The target is a Nif11 domain-containing protein from Bacillota, possibly just one domain of the full chain. Its site is an almost entirely helical surface that mixes hydrophobic side chains with lysines and acidic residues.

Target sequence: MDIKKSIEELVDKIKNDKELRDNFTKDPVATVEKLLGVDLPEEQINQIVDAIKAKISLDKISSFFQK

Starting nanobody (VHH): QVQLVESGGGLVQAGGSLRLSCAASGATSSILVMTWFRQAPGKEREFVAAVTLIVGITTYLPSVKGRFTISRDNAKNTVYLQMSSLKPEDTAVYYCGGGKSSLNRYRGVIDYWGQGTQVTVSS

Predicted structure:
């Protein structure tokens, strides 16, 4: 199981669903907990949230400057 | 406050290799993405590569994919760009950029920039 692929899949779900995008912006921890459906320590959830944010930022950077 | 310092640029013959470094210092814990950009004289700044710092997801400019590799050393707060099979068109000033975690409509994409390091590829 590739953690990079798992983060990419979560990002795709969030980007392709307006409600998930809005919820992630408003409450990223709750959104991730709901998407994963598992009970993880807060620190692990925060790391996943930050990894998702990082991938979204990376996609914005690459898309904006590669036009 | 964050400072980014690039190093490792220089003159190299076509087909050669260089490794660029970007050392980050200061309040670096908020940086989630590190990037490399380049700017040739008379051209706009061009994205080259990026890496996410938590899990290491990478993206590359298509023309450098397979020739350049971005990597990170989180213990040293340093990101690298290994450039190989260099071509004269890779000649540019290379800049390191750092992006913070912000997803709202009010923030830019790159929050911190280095001063740049010159790469010159001769034929």
């Amino acid at each position: 199981m590739d953690i990079k692929k798992s983060i990419e899949e979560l990002v795709d779900k969030i980007k392709n669903d307006k409600e998930l995008r809005d919820n992630f912006t408003k409450d990223p921890v709750a959104t991730v907990e709901k998407l994963l459906g598992v009970d993880l320590p807060e620190e692990q959830i925060n790391q996943i949230v930050d990894a998702i944010k990082a991938k979204i930022s990376l996609d914005k950077i690459s898309s904006f400057f590669q036009k | 406050q964050v400072q980014l310092v690039e190093s490792g640029g220089g003159l190299v013959q076509a087909g050669g290799s260089l490794r660029l470094s970007c050392a980050a210092s200061g309040a670096t814990s908020s940086i989630l993405v590190m990037t490399w950009f380049r700017q040739a004289p008379g051209k706009e700044r061009e994205f080259v590569a990026a890496v996410t710092l938590i899990v290491g997801i990478t993206t590359y400019l298509p023309s450098v994919k397979g020739r350049f590799t971005i990597s990170r050393d989180n213990a040293k707060n340093t990101v690298y760009l290994q450039m190989s099979s260099l071509k004269p068109e890779d000649t540019a000033v290379y800049y390191c950029g750092g992006g913070k975690s912000s997803l709202n409509r009010y923030r830019g994409v790159i929050d911190y920039w280095g001063q740049g390091t010159q790469v010159t590829v001769s034929s």

All structures and binding effects here were predicted, and none was measured. Numbering is sequential along each chain rather than by an antibody scheme. Each round altered the best design so far, the incumbent.

At the start, the binder's CDR1 lay against target Asp50, Ala54 and Ile61, while CDR2 reached from that helix across to target Lys4 and Ile7. CDR3 touched target Phe24 and the stretch from Lys53 to Ile61, and framework phenylalanines met target Phe65.

The first round changed binder Ile57 to Pro in CDR2, which was predicted to weaken binding. The isoleucine had rested against target Lys4, Ile7 and Lys55, whereas the variant could not be placed with confidence. Proline has little reach and restricts the backbone, and either could have unsettled this part of the interface.

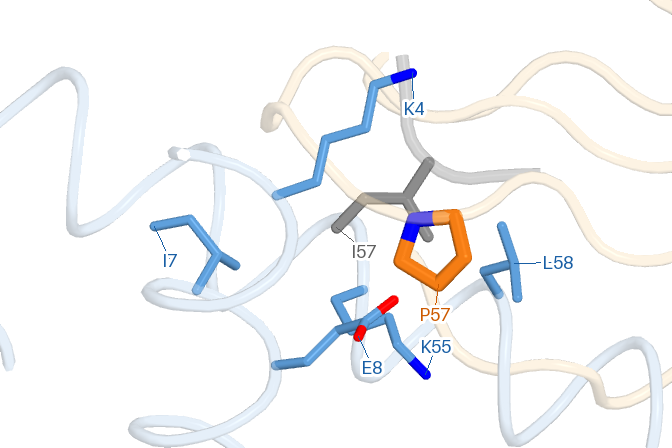
Binder Ile57 to Pro, laid onto the earlier pose, with the old side chain gray, the new one orange, and target Lys4, Ile7, Glu8, Lys55 and Leu58 blue. Here and below, any dashes link polar atoms that lie close in one sampled model; the text counts only contacts that most of the models share.

Changing binder Ile57 to Phe was predicted to strengthen binding greatly. The ring kept the contacts with target Lys4, Ile7 and Lys55 and extended to Glu8. Lysine and glutamate have hydrocarbon stems beneath their charged tips, and a broad ring probably covered these and the target isoleucine more fully. Elsewhere, binder Val55 gained target Lys4 and binder Thr59 formed a hydrogen bond to target Ser62, although binder Val33 and Val109 drew away from target Ile61. The Phe57 design became the incumbent.

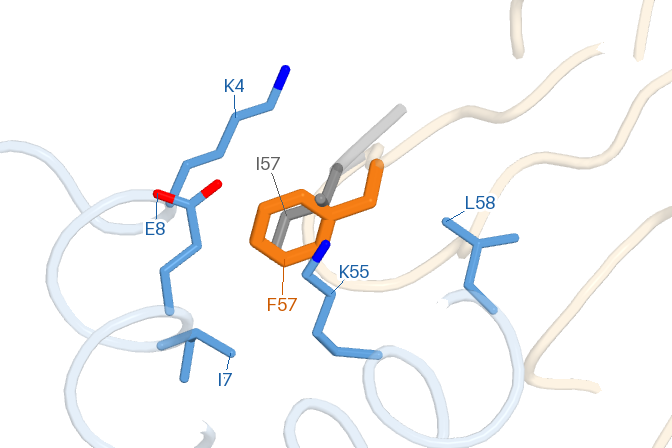
Binder Ile57 to Phe, with target Lys4, Ile7, Glu8, Lys55 and Leu58.

The next round paired binder Leu32 to Tyr in CDR1 with Gly56 to Leu in CDR2, and was computed to be strongly unfavorable. Leu32 had touched target Asp50, and the tyrosine added a hydrogen bond to it, plus packing against target Lys53 and Ala54. Binder position 56 went from grazing target Lys4 to making a backbone hydrogen bond with it. These apparent gains did not explain the result, and neither change could be blamed alone.

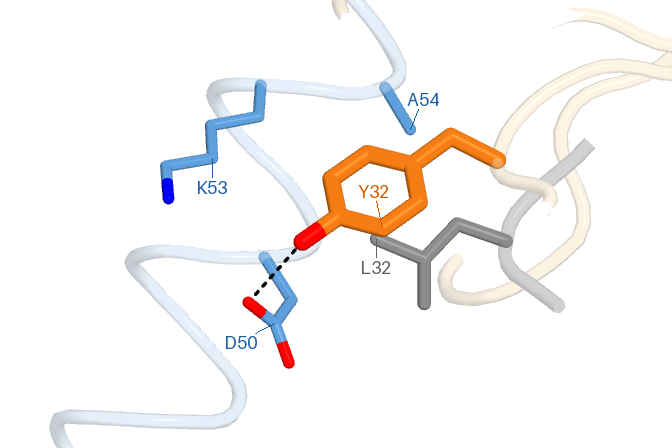
Binder Leu32 to Tyr, with target Asp50, Lys53 and Ala54.

Binder Leu32 to Val was predicted to weaken binding sharply. The shorter side chain traded target Asp50 for Ala54. Despite some new packing elsewhere, binder Val33 lost target Ala54, and binder Ser101 lost its hydrogen bond to the backbone of target Lys53. Leucine's reach may have helped set how the loops sat on this helix.

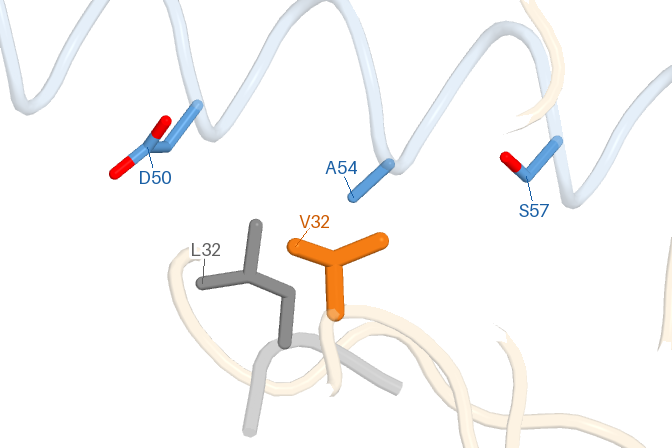
Binder Leu32 to Val, with target Asp50, Ala54 and Ser57.

With binder Phe57 to Val, the computed effect was strongly unfavorable. The ring had spanned target Lys4, Ile7, Glu8 and Lys55, and without it no reliable arrangement of the complex emerged. Valine is hydrophobic too, but was presumably too small to bridge these helices.

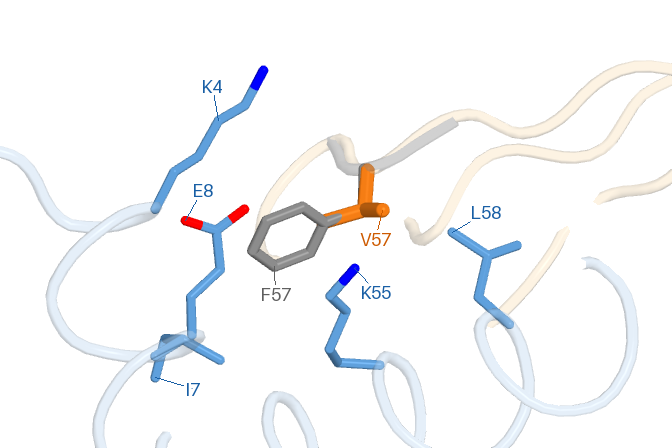
Binder Phe57 to Val, laid onto the earlier pose, with target Lys4, Ile7, Glu8 and Lys55.

Combining binder Leu32 to Tyr with Phe57 to Ile was predicted to weaken binding greatly. Leu32 had met target Asp50 and the ring had covered the patch around target Ile7, but the variant's placement was too uncertain to assign contacts. Isoleucine had already fared much worse than phenylalanine at binder position 57, so losing the ring probably contributed. The tyrosine's share remained unknown.

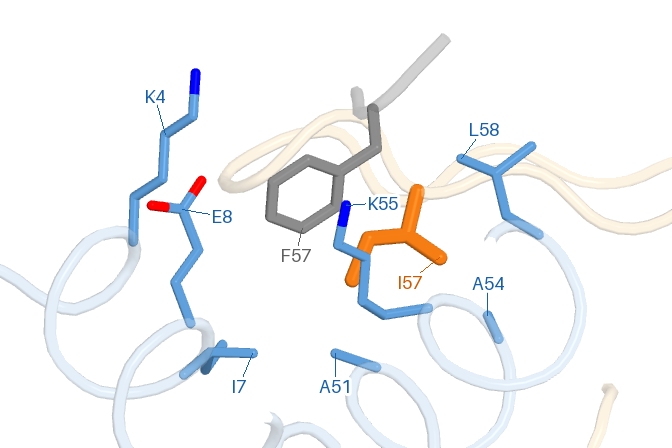
Binder Phe57 to Ile, with target Lys4, Ile7, Glu8, Ala51, Ala54, Lys55 and Leu58.

In CDR3, binder Leu103 to Phe left predicted binding about the same. Both side chains lay against target Phe24 and Thr25, and the ring also reached target Ile56. This patch seemed to accept either hydrophobic residue without rewarding the extra bulk, and the incumbent kept its leucine.

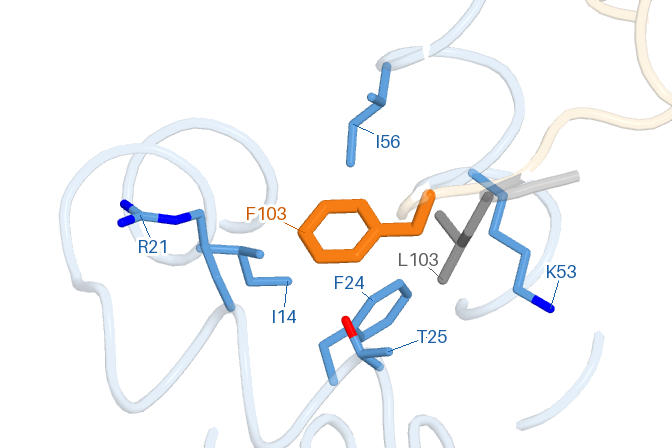
Binder Leu103 to Phe, with target Phe24, Thr25, Lys53 and Ile56.

Nearby, binder Ser101 to Gly was computed to be favorable. Serine had packed against target Lys53 and hydrogen-bonded to the backbone of Lys53 and Ala54, while glycine only brushed target Lys53 and Ser57. In exchange, binder Leu103 gained target Lys53, and binder Val109 recovered target Lys60 and Ile61. Removing the side chain, or freeing the backbone, may have let CDR3 settle more closely along the helix. Gly101 was carried forward.

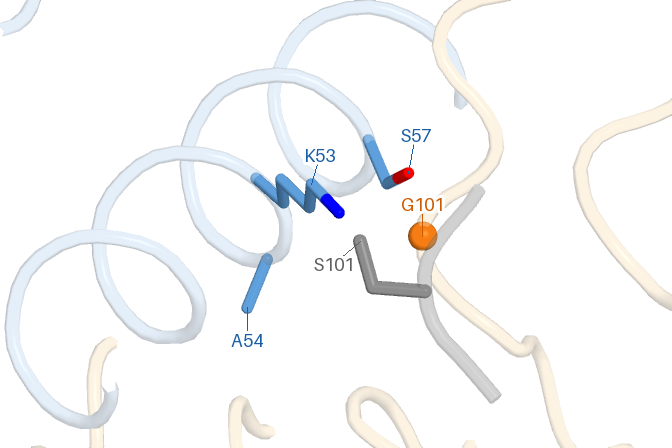
Binder Ser101 to Gly, with target Lys53, Ala54 and Ser57.

The following round took binder Gly101 to Glu, and binding was predicted to weaken. Where glycine had made only glancing contact, glutamate packed against target Lys53 and formed a salt bridge with it. An exposed ion pair often yields little because water already solvates both charges, and this one apparently did not repay the loss of glycine's small size or flexibility.

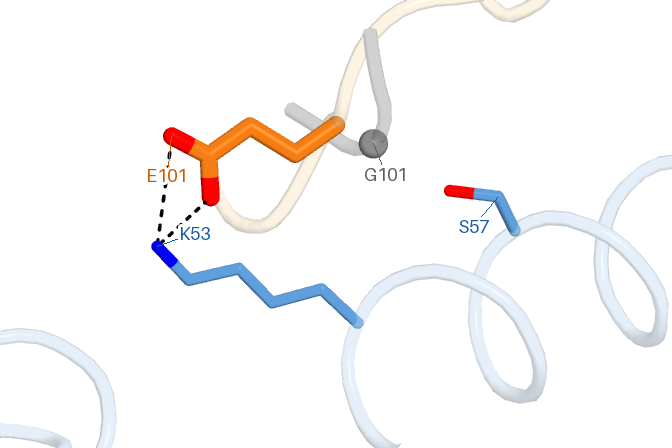
Binder Gly101 to Glu, with target Lys53 and Ser57.

The opposite charge, binder Gly101 to Lys, was computed to be strongly unfavorable. In place of glycine's light touch, lysine lay against target Asp50 in a salt bridge, while binder Val109 lost target Lys60. Serine, glutamate and lysine had each made polar contacts and each trailed glycine, suggesting that the fit of the loop mattered more than those bonds.

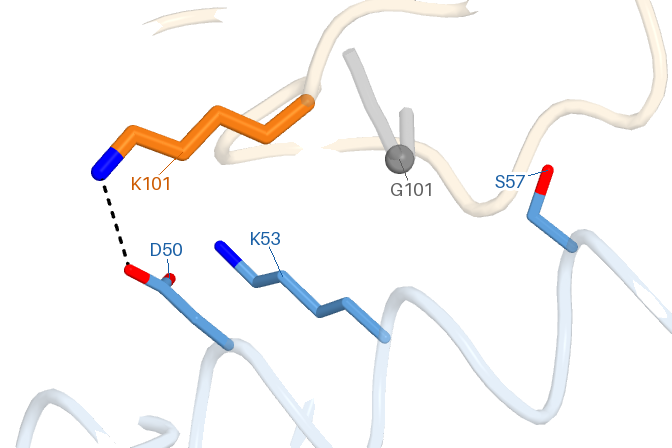
Binder Gly101 to Lys, with target Asp50, Lys53 and Ser57.

Made together, binder Val33 to Leu in CDR1 and Val109 to Pro in CDR3 were predicted to strengthen binding. Position 33 shifted from target Ala54 to Ser57 and Leu58. Proline kept valine's contacts with target Lys60 and Ile61 and added Ser57, Phe64 and Phe65. Binder Arg107 gained a backbone hydrogen bond to target Lys60, and binder Ile110 reached target Phe65 as binder Phe47 left it. The hydrogen bond from binder Thr59 to target Ser62 was lost.

The longer leucine and the rigid proline ring plausibly fitted the hydrophobic face of this helix better, though their contributions could not be separated. Both entered the incumbent.

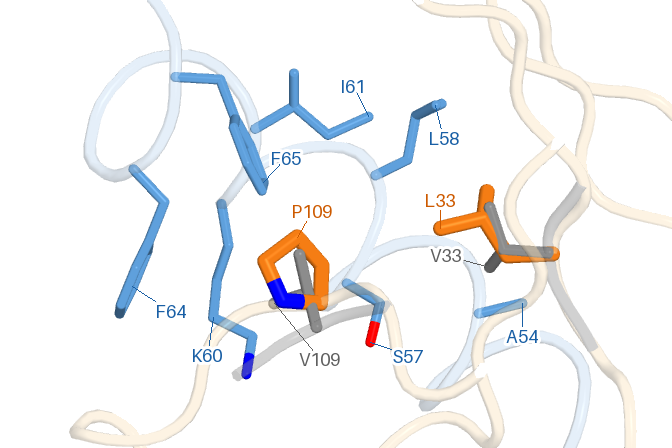
Binder Val33 to Leu and Val109 to Pro, with target Ala54, Ser57, Leu58, Lys60, Ile61, Phe64 and Phe65.

Binder Leu32 to Ile was computed to be roughly neutral. By now the leucine touched target Asp50, Lys53 and Ala54, and isoleucine did the same. It branches near the backbone as valine does, so the earlier valine result more likely reflected size than branching, although the surrounding design had since changed. Leu32 stayed.

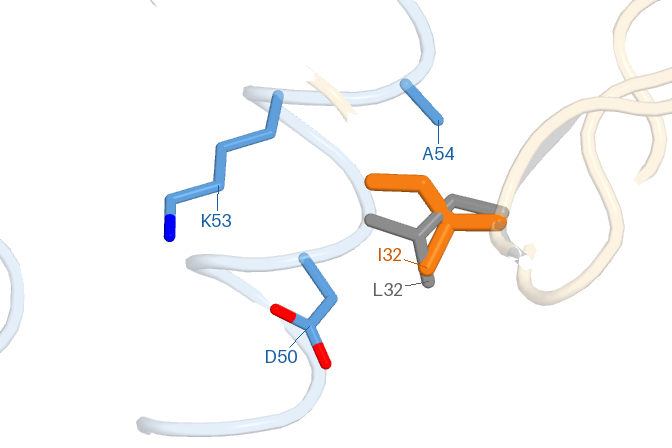
Binder Leu32 to Ile, with target Asp50, Lys53 and Ala54.

Returning binder Phe57 to Ile, this time alone, was predicted to weaken binding greatly. The ring's packing against target Lys4, Ile7, Glu8 and Lys55 gave way to a poorly determined complex. The changes accumulated in CDR1 and CDR3 apparently could not substitute for the aromatic side chain.

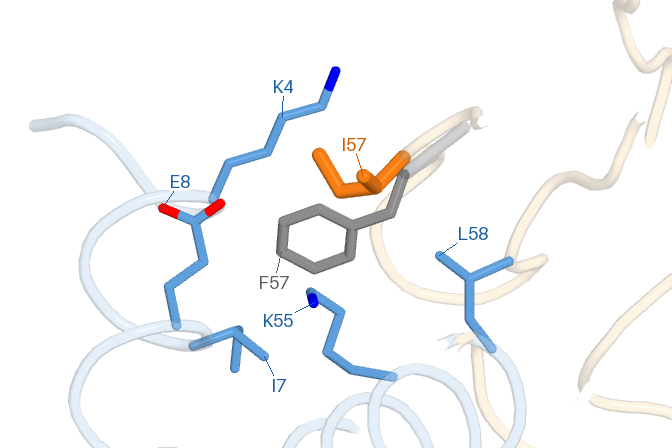
Binder Phe57 to Ile, laid onto the earlier pose, with target Lys4, Ile7, Glu8 and Lys55.

A round combining binder Leu33 to Met and Arg107 to Phe was computed to be unfavorable. Methionine retained target Ser57 and Leu58 and added Ile61. In CDR3, the phenylalanine found no stable partner, and the backbone hydrogen bond that arginine had made to target Lys60 disappeared. Binder Pro109 also lost target Phe64 and Phe65, and binder Gly56 lost its backbone hydrogen bond to target Lys4. These losses may have outweighed the new packing, but either change could have caused them.

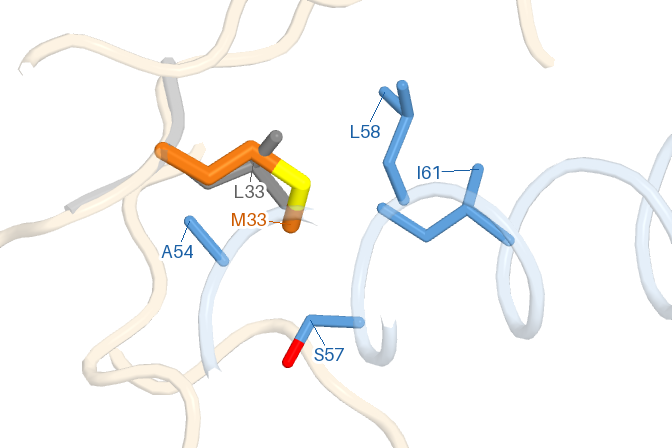
Binder Leu33 to Met, with target Ala54, Ser57, Leu58 and Ile61.

Predicted binding was essentially unchanged by binder Tyr106 to Asn. Both residues merely skimmed target Phe64, so this CDR3 side chain probably contributed little to the interface. The tyrosine was retained.

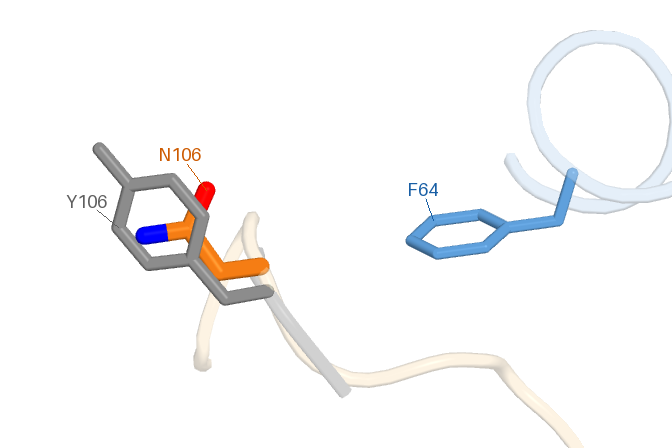
Binder Tyr106 to Asn, with target Phe64.

Binder Phe57 to Val, now tried on the updated incumbent, was again computed to be strongly unfavorable. With the ring gone from target Lys4, Ile7, Glu8 and Lys55, the nanobody had no well-defined position. This supported the inference that a small aliphatic residue could not cover that patch.

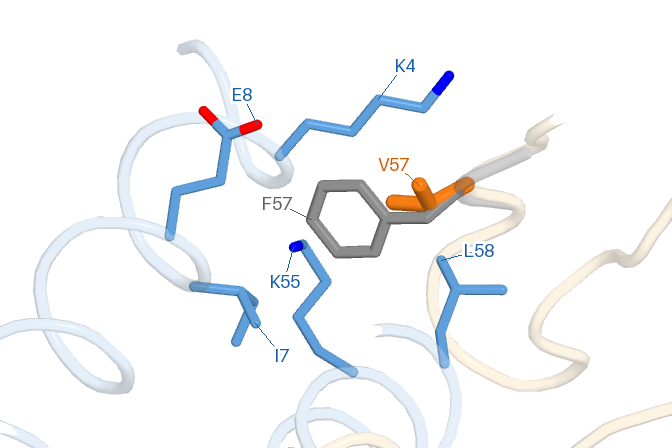
Binder Phe57 to Val, superposed on the earlier pose, with target Lys4, Ile7, Glu8, Lys55 and Leu58.

Changing binder Ser102 to Asp in CDR3 made no appreciable difference to predicted binding. The backbone hydrogen bond to target Lys60 was present before and after, and the new carboxylate formed no salt bridge. A main-chain contact can survive a change of side chain, which probably explained the tolerance. The incumbent kept Ser102.

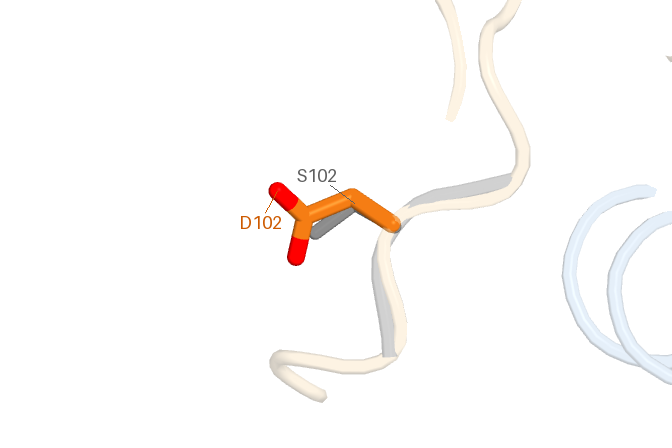
Binder Ser102 to Asp, with no target residue near enough to be drawn.

In CDR2, binder Thr52 to Ile was predicted to weaken binding. Isoleucine kept threonine's contacts with target Ala54 and Leu58 and added Lys55, and binder Glu44 gained a salt bridge to target Lys67. However, binder Val55 lost target Ile3 and Lys4, and binder Gly56 lost its backbone hydrogen bond to that lysine. The larger side chain may have levered CDR2 away from the target's first helix, and Thr52 was kept.

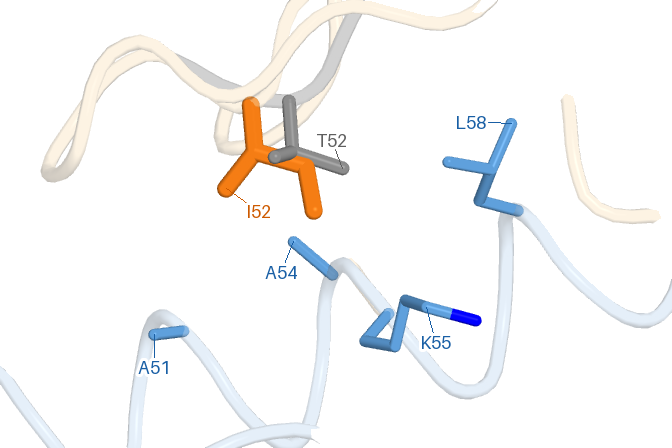
Binder Thr52 to Ile, with target Ala51, Ala54, Lys55 and Leu58.

The best design overall carried Val33 to Leu, Ile57 to Phe, Ser101 to Gly and Val109 to Pro. It was predicted to bind far more strongly than the starting nanobody, with a confidently modelled interface.

Final sequence: QVQLVESGGGLVQAGGSLRLSCAASGATSSILLMTWFRQAPGKEREFVAAVTLIVGFTTYLPSVKGRFTISRDNAKNTVYLQMSSLKPEDTAVYYCGGGKGSLNRYRGPIDYWGQGTQVTVSS

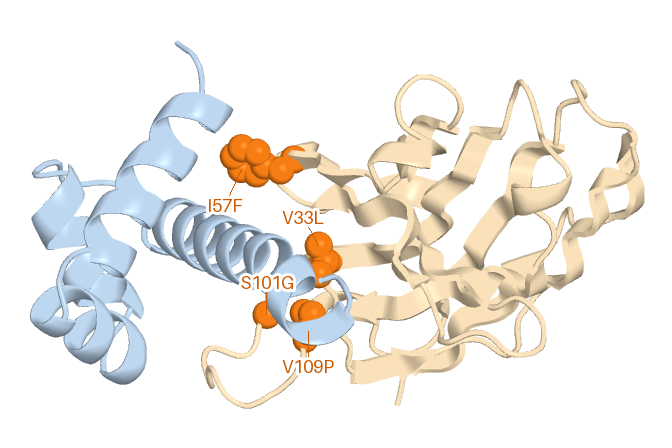
The whole final complex, with the target pale blue, the binder pale orange and the side chains that differ from the start as orange spheres.

The predictions most clearly favored phenylalanine at binder position 57, lying across target Ile7 and the neighboring Lys4, Glu8 and Lys55. They also favored glycine at binder position 101, beside target Lys53, and the pair of binder Leu33 and Pro109 along the target helix from Ser57 to Phe65. Leucine or isoleucine suited binder position 32 against target Asp50, and leucine or phenylalanine suited binder position 103 against target Phe24. Around these, backbone hydrogen bonds tied CDR2 to target Lys4 and CDR3 to target Lys60, while binder Phe37, Ile110 and Trp113 gathered on target Phe65. Binder positions 102 and 106 tolerated the replacements tried.

The predictions disfavored proline, valine or isoleucine at binder position 57, shortening position 32 to valine, enlarging Thr52 to isoleucine, and placing either charge at position 101. Added salt bridges and hydrogen bonds were a poor guide on their own. What the predictions appeared to reward on this target was broad nonpolar packing that left both CDR2 and CDR3 seated against the helices.